The target is the UPF0102 protein UT91_C0001G0083, from the Parcubacteria group.

Target sequence: MLGQNKKIGKWGEQLAKDFLIKAGYQVIADNWTRKIGEIDLVAIKDNDIVFVEVKTRSTPFCGWGEEAVNHAKKKKISLLIDRYLLEEKKYQDFFPRFDIIIVELISLTPKFIHYENVLLT

Starting minibinder: SAAERVREAFGSDTVYVRDPNGDPAEAFAEGMRRLLEVLGADLEEVLEAVEDISFERLDDGSVLLRVRV

This is the structural model for those sequences.
Amino acid sequence: MLGQNKKIGKWGEQLAKDFLIKAGYQVIADNWTRKIGEIDLVAIKDNDIVFVEVKTRSTPFCGWGEEAVNHAKKKKISLLIDRYLLEEKKYQDFFPRFDIIIVELISLTPKFIHYENVLLT
Amino acid sequence: SAAERVREAFGSDTVYVRDPNGDPAEAFAEGMRRLLEVLGADLEEVLEAVEDISFERLDDGSVLLRVRV
């Protein structure tokens, strides 16, 4: 179970990256990892820098993926965003935004649900 | 096993799909369709059998999907 979820999540991230590129984003990082956690994708569009959590589901009975990111995860993401902007100074003047992309691998053609500007509070 | 059936059908444990329009979602759908046919399984079962998936954009703008079982 854990190994399969990790596999499909990785494939979902690859598909979500392309989805964003087609939507006009420039993906500037993927799988950005520090001790406290990881950011799945980082992208820019216009003056926004967008931090993306990708959730992939392959069954209709998956109990996660209702667009919810729990409170503990939101705190971790907020710290990771602060860390990213501290390390990558050229993006410090961009407006930070957190998005969630759901990748559904339930039918042959992948489906995408893009939640823009999700609150981290 | 699923890998044995894939090797018998395709000559490799890897299915290659080239999408000339450069669309990874379309390449994925075609790769899964071929695996469904060979394995006689539903999509969930196919995804469980797959070990790795990768996409490569080729010089002509097309996308090559590799699905290793």
């Amino acid at each position: 179970m854990l190994g399969q979820n990790k596999k499909i999540g990785k494939w979902g991230e690859q598909l979500a990256k392309d989805f964003l590129i087609k939507a006009g984003y420039q993906v500037i990082a993927d799988n950005w990892t520090r001790k406290i956690g990881e950011i799945d994708l980082v992208a820019i569009k216009d003056n926004d820098i967008v931090f993306v959590e990708v959730k992939t589901r392959s069954t209709p009975f998956c109990g996660w993926g209702e667009e919810a990111v729990n409170h503990a995860k939101k705190k971790k993401i907020s710290l990771l965003i602060d860390r990213y902007l501290l390390e990558e100074k050229k993006y410090q003047d961009f407006f930070p935004r957190f998005d969630i992309i759901i990748v559904e691998l339930i039918s042959l053609t992948p489906k995408f649900i893009h939640y823009e500007n999700v609150l981290l509070t | 096993s699923a890998a044995e059936r894939v090797r018998e059908a395709f000559g490799s444990d890897t299915v290659y799909v080239r999408d000339p329009n450069g669309d990874p979602a379309e390449a994925f759908a075609e790769g899964m369709r071929r695996l469904l046919e060979v394995l006689g399984a539903d999509l969930e079962e196919v995804l469980e059998a797959v070990e790795d998936i990768s996409f490569e954009r080729l010089d002509d703008g097309s996308v090559l999907l590799r699905v290793r079982v």

Nothing here is measured in a lab: every structure and every outcome is a computational prediction.

## Design 1: L47F

L47, in the binder's third helix, rests against the target's W11. Swapping it for phenylalanine is predicted to be neutral, so the starting design remains the incumbent. The ring keeps W11, reaches the target's I8 and L105, and comes with a backbone hydrogen bond to K7. However, binder L43 loses target I106 and binder E48 loses target Q4, so gains and losses may cancel.

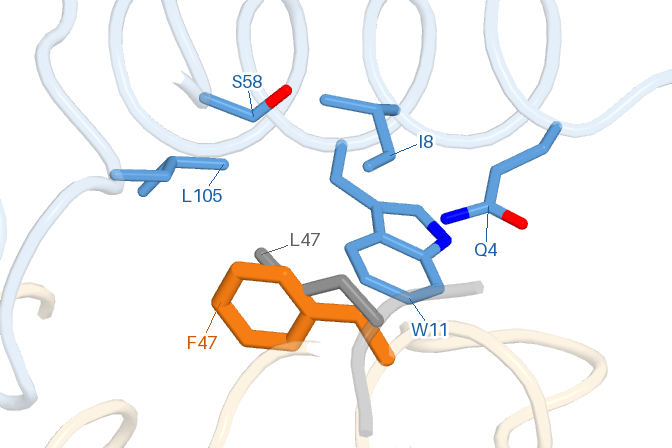
L47F, with the old side chain in gray, the new one in orange, and target residues including I8, W11 and L105 in blue. Only one of the repeated predictions is pictured each time, with dashes for its possible hydrogen bonds; the description keeps to bonds found in a majority of the models.

## Design 2: E51Y/I53V

Both mutations fall in the binder's second strand. E51 grazes the target's K7 and W11, while I53 lies against W11 and makes a backbone hydrogen bond to Q14. Predicted binding is essentially unchanged, and neither mutation is kept. V53 preserves both contacts and Y51 only brushes W11, which probably leaves the interface much as it was.

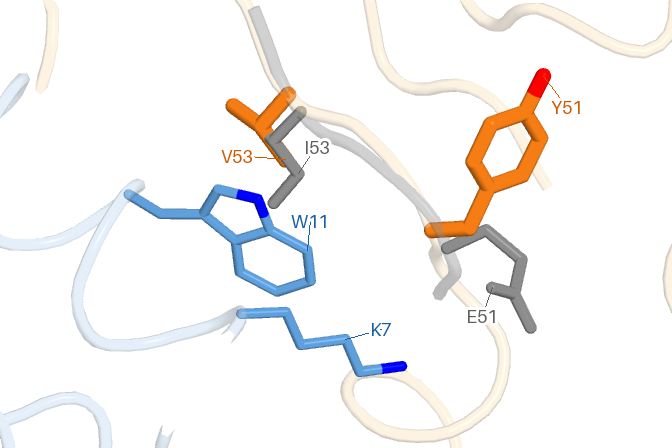
E51Y/I53V beside the target's K7 and W11.

## Design 3: A29E/L36Y

A29 and L36, in the binder's second helix, both touch the target's L108. The double mutant is a far poorer predicted binder and cannot be placed reliably on the target. A charge beside a hydrophobic leucine may be costly, or the tyrosine may be too bulky, but the two effects cannot be separated.

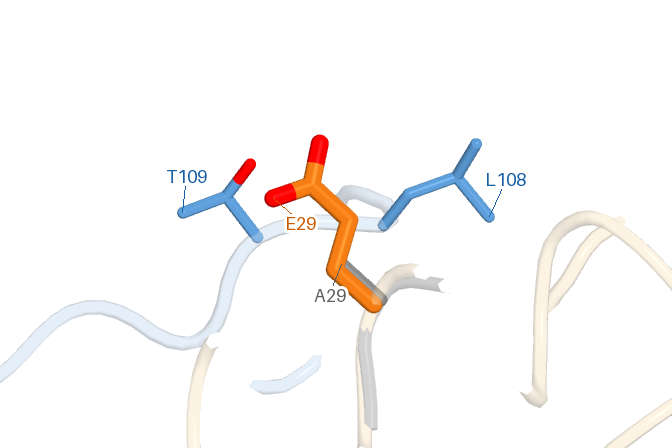
A29E near the target's L108 and T109.

## Design 4: A25V/F28M

On the same binder helix, A25 meets the target's P110, and F28 sits among L15, L105 and P110. This pair of mutations is predicted to be deleterious. V25 adds a contact with target F112, but M28 no longer reaches L15. A flexible methionine may fill this hydrophobic patch less well than a ring, though the larger valine could also contribute.

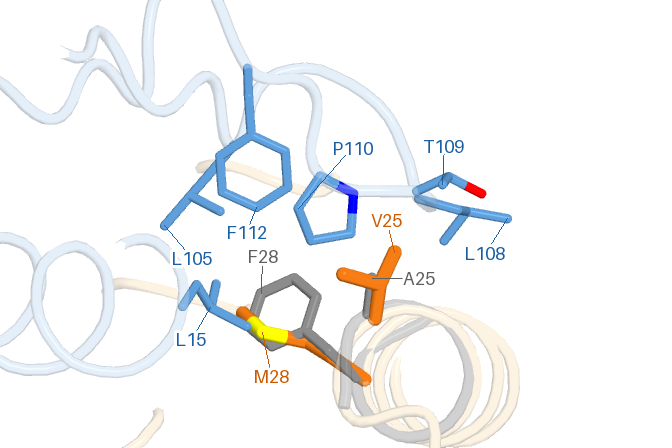
A25V/F28M with target residues including L15, L105, P110 and F112.

## Design 5: F28S/A29M

Here the binder's F28, which touches target L15, L105 and P110, shrinks to serine, while A29 grows to methionine beside target L108. The result is predicted to bind much more weakly, with no trustworthy bound arrangement. Losing the ring probably leaves a hydrophobic patch uncovered, and methionine may add crowding.

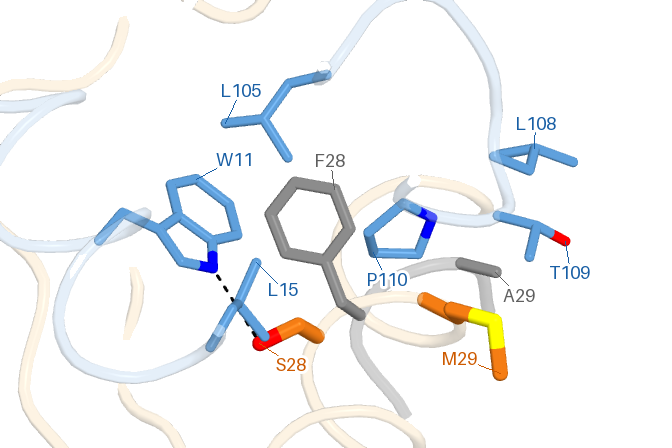
F28S/A29M with target residues including L15, L105, L108 and P110.

## Design 6: D23S/E44Q

D23, in a binder loop, forms a salt bridge with the target's K22 but also sits near the negatively charged D18. E44, in the third helix, only skims target T59. This design is a better predicted binder and becomes the incumbent.

S23 gives up the salt bridge and removes the like-charge pairing. Q44 settles against target S58, hydrogen bonding to both its side chain and its backbone. Less repulsion, the new hydrogen bonds, or both could explain the gain.

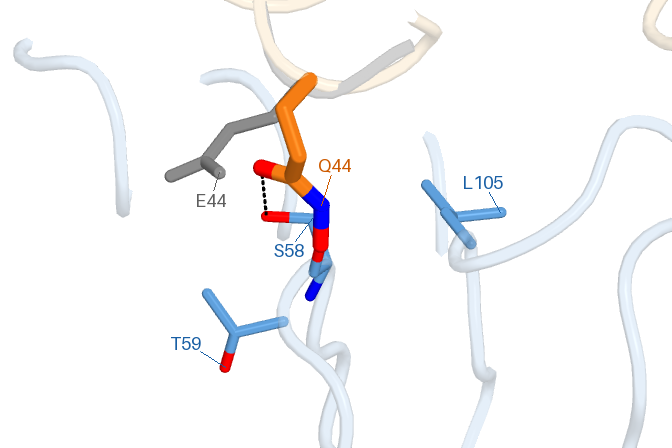
E44Q beside the target's S58, T59 and L105.

## Design 7: E48Q

With D23S/E44Q carried forward, the next mutation removes the charge from E48, a third-helix residue that leans on the target's Q4. The predicted effect is neutral, and the incumbent stays. Q48 makes only glancing contact with Q4, suggesting that neither the charge nor this packing matters much.

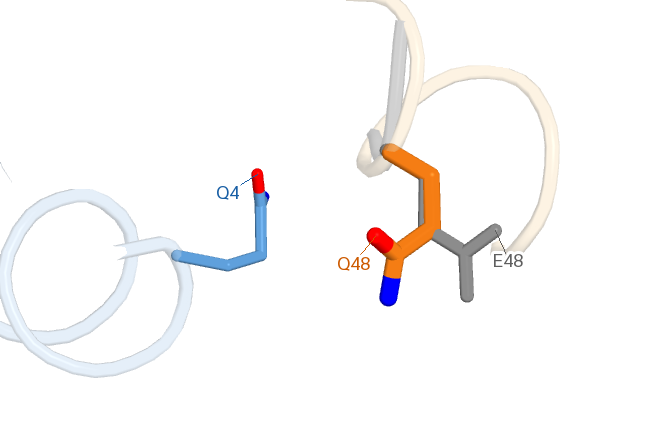
E48Q next to the target's Q4.

## Design 8: L36R/S54T

The binder's L36 lies against target L108, and S54, in the second strand, hardly reaches target Q14. Together these mutations are predicted to be beneficial, and both join the incumbent.

R36 still touches L108, as arginine's long hydrocarbon stem allows, and T54 remains peripheral. Neighboring I53 recovers the backbone hydrogen bond to Q14 seen in the starting design. Threonine favors strands and may steady this one, but the contacts do not show which mutation helps.

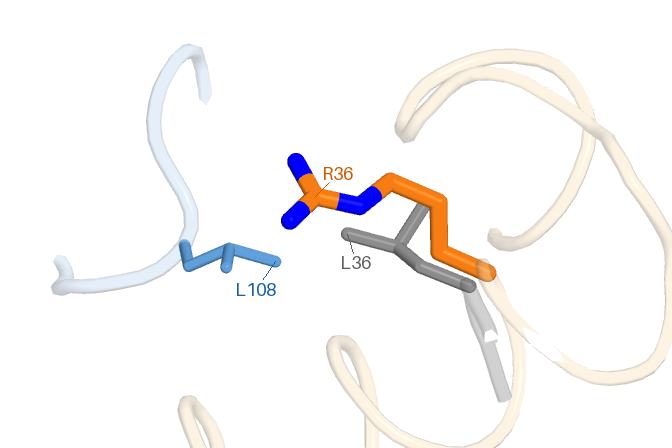
L36R against the target's L108.

## Design 9: D52L/F55R

In the incumbent's second strand, D52 forms a salt bridge with target K10, and F55 covers target Q14 and L15. Replacing both is predicted to be strongly deleterious, leaving the binder's position uncertain. The likely costs are a lost ion pair and a charge where an aromatic ring met a leucine.

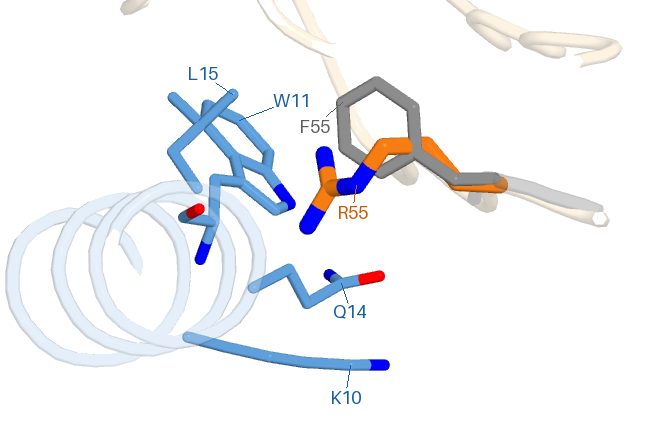
F55R, overlaid on the earlier design's pose, with the target's K10, W11, Q14 and L15.

## Design 10: L47F

L47F returns on the updated incumbent, where L47 touches target W11 and makes a backbone hydrogen bond to Q4. This time the mutant is predicted to bind more weakly. F47 contacts the target's I8, W11, S58 and L105, and its backbone bond shifts to K7, while binder L43 again loses target I106. The ring may nudge the helix out of place, though the contacts do not explain why the cost appears only in this background.

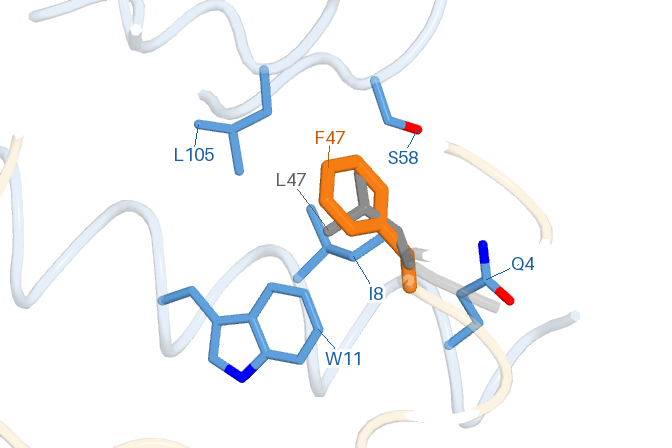
L47F among the target's Q4, I8, W11, S58 and L105.

## Design 11: M32Y/R36E

Both second-helix positions face the target's L108, M32 only lightly and R36 more closely. The variant is a much poorer predicted binder, with no dependable pose to inspect. Tyrosine may not fit at 32, or the shorter, negatively charged glutamate may be a poor neighbor for L108.

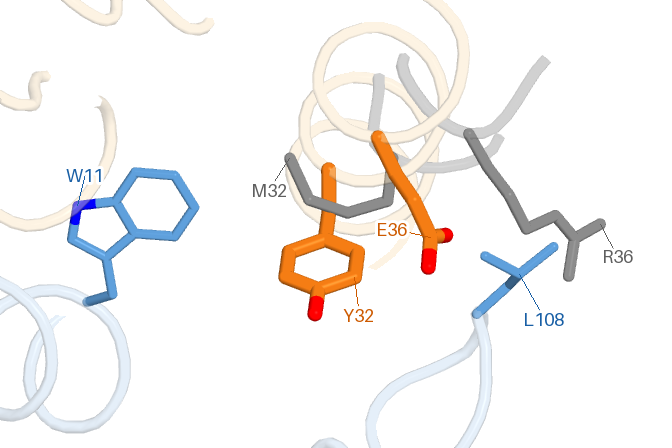
M32Y/R36E with the target's W11 and L108.

## Design 12: R33F/L47Q

The binder's R33, in the second helix, also rests on target L108, while L47 sits against target W11. Weaker binding is predicted for this pair. F33 keeps L108, and Q47 touches the target's I8 and W11 and hydrogen bonds to the backbone of L105. Elsewhere, binder L43 loses target I106, and binder I53 loses its bond to target Q14. A polar amide may suit W11 less than leucine does, but R33F could share the blame.

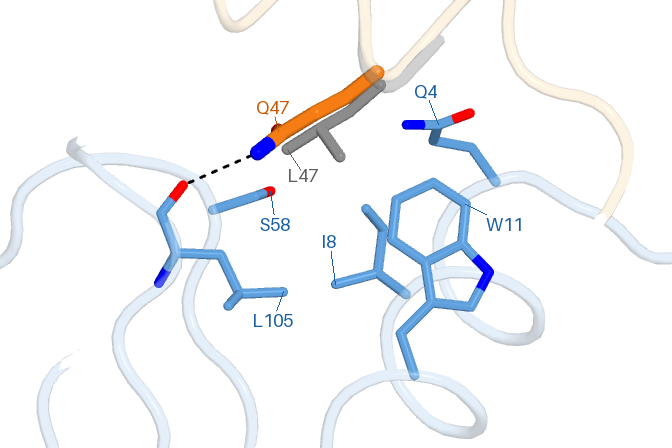
L47Q with target residues including I8, W11 and L105.

## Design 13: A29L/L47G

This design enlarges binder A29 beside target L108 and removes the L47 side chain from target W11. The combination is predicted to be highly deleterious, and no reliable complex emerges. Glycine offers little packing and can destabilize a helix, while leucine may overfill position 29. All three designs with a larger residue at 29 fare badly, although each carries a second mutation.

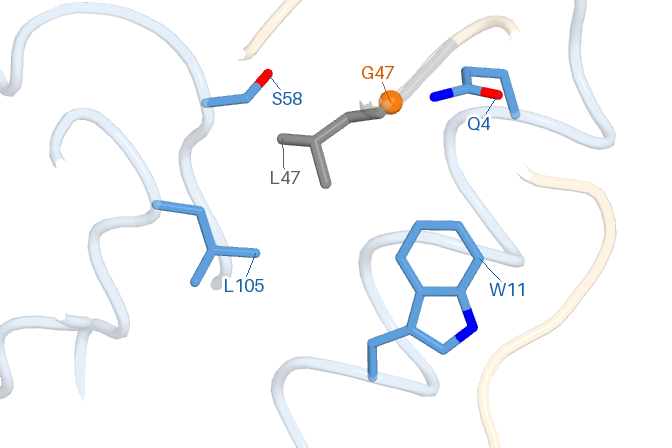
L47G, overlaid on the earlier design's pose, with the target's Q4, W11, S58 and L105.

## Design 14: F55I

F55, the binder's strand residue over target Q14 and L15, now changes alone. With isoleucine there, the design is predicted to bind far more weakly. I55 scarcely reaches either partner, so hydrophobicity alone seems insufficient: the site probably needs the length and flat face of the ring.

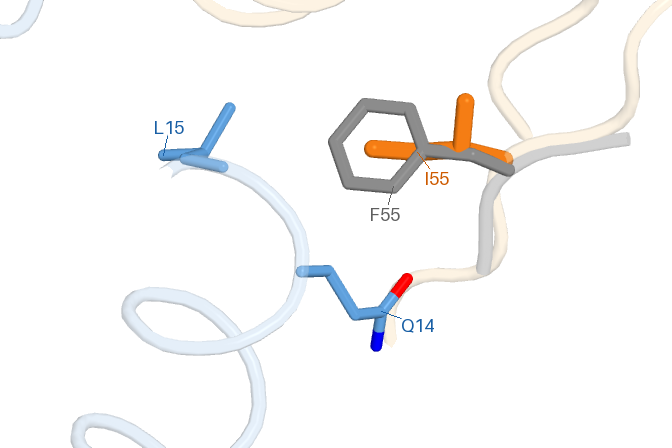
F55I beside the target's Q14 and L15.

## Design 15: L43Y/E51I

L43, in the binder's third helix, nestles against the target loop of I106, S107 and L108. In the incumbent, E51 forms a salt bridge with target K7. Mutating both gives a far poorer predicted binder.

Y43 keeps the loop contacts, adds L105, and hydrogen bonds to the backbones of L105 and S107. But I51 cannot form the salt bridge, and the binder's F28, D52 and I53 lose their links to target L15, K10 and Q14, respectively. Those scattered losses plausibly outweigh the local gain.

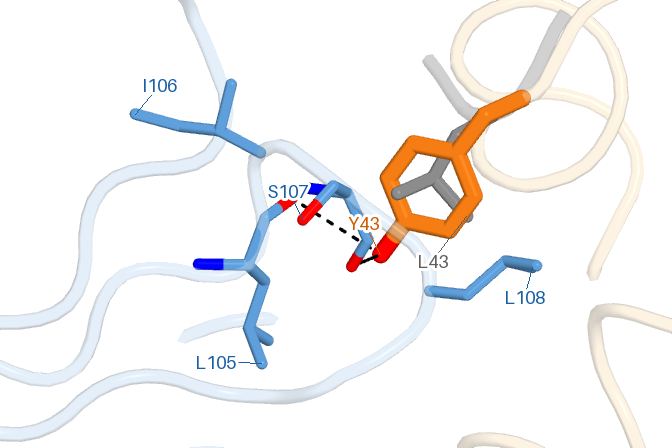
L43Y against the target's L105, I106, S107 and L108.

## Design 16: L47A

The binder's L47, resting on target W11, is trimmed to alanine. This single mutation is predicted to be strongly deleterious. A47 still touches the target's Q4, I8 and W11, but binder L43 trades target I106 and S107 for L105, and binder D52 loses its salt bridge to K10. The helix may be shifting to fill the gap, which would make leucine a spacer as well as a contact.

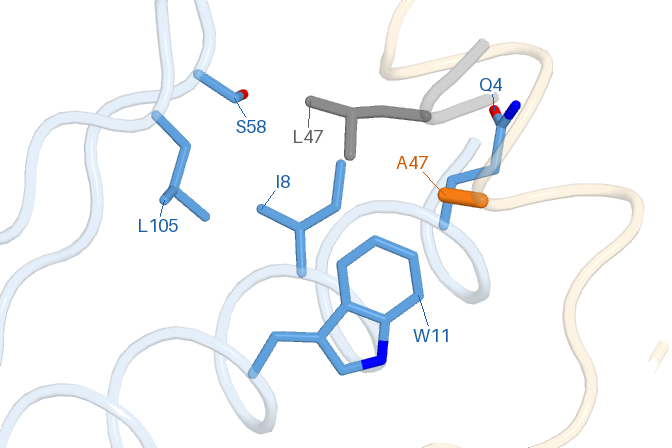
L47A with target residues including Q4, I8 and W11.

## Design 17: P24F

P24, at the start of the binder's second helix, touches the target's D18. With phenylalanine in its place, the design is predicted to bind much more tightly and becomes the incumbent.

F24 lies across target Q14 and D18 and makes a backbone hydrogen bond to D18, while binder G22 gains one to target K22. The ring's broader surface and the backbone NH that proline lacks may both help. These gains apparently outweigh losing binder I53's bond to Q14 and bringing binder R57 near the like-charged K22.

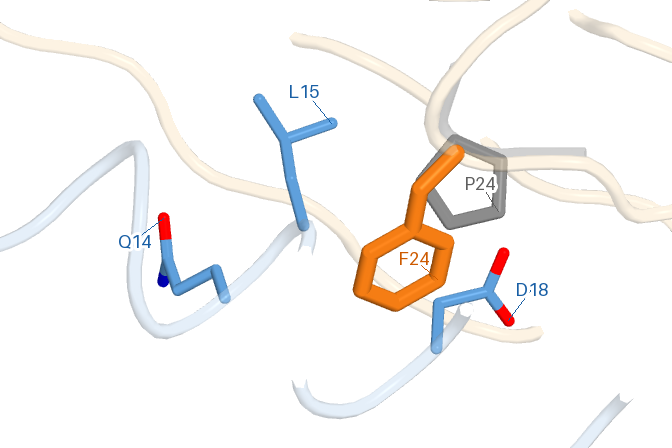
P24F beside the target's Q14, L15 and D18.

## What this target wants

The best design carries D23S/P24F/L36R/E44Q/S54T and is a far better predicted binder than the start, with a confidently modelled interface.

Final sequence: SAAERVREAFGSDTVYVRDPNGSFAEAFAEGMRRLREVLGADLQEVLEAVEDITFERLDDGSVLLRVRV

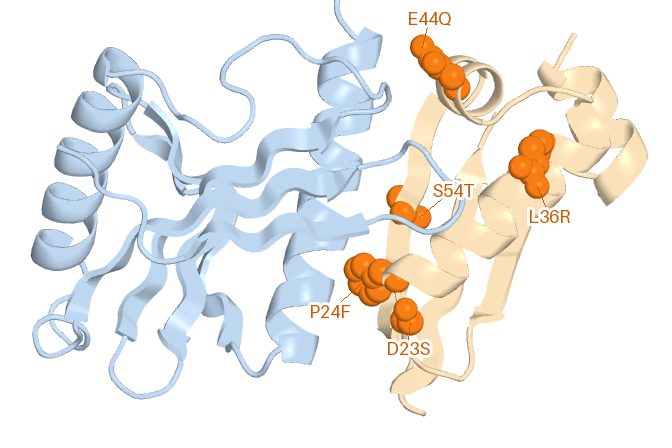
The final complex, with the target in pale blue, the binder in pale orange, and side chains that differ from the start as orange spheres.

The predictions favor a closely fitted hydrophobic center: binder L47 on target W11, F55 on target Q14 and L15, F28 on target L15, L105 and P110, and L43 on the target's I106 to L108 loop. Single mutations support leucine at 47 and phenylalanine at 55, and show a large predicted gain from phenylalanine at 24. The case for F28, L43 and a small residue at 29 rests on paired mutations.

At the rim, the favored binder has uncharged polar residues at 23 and 44, arginine at 36 and threonine at 54. These also arrive in pairs, and Q44's bonds to target S58 do not persist in the final model. Binder E51 and R57 supply salt bridges to target K7 and D18.

The predictions argue against shrinking the central hydrophobic residues, making them polar, or placing glutamate beside target L108. They also give little reason to add bulk at binder positions 43 or 47, where new contacts come with losses elsewhere.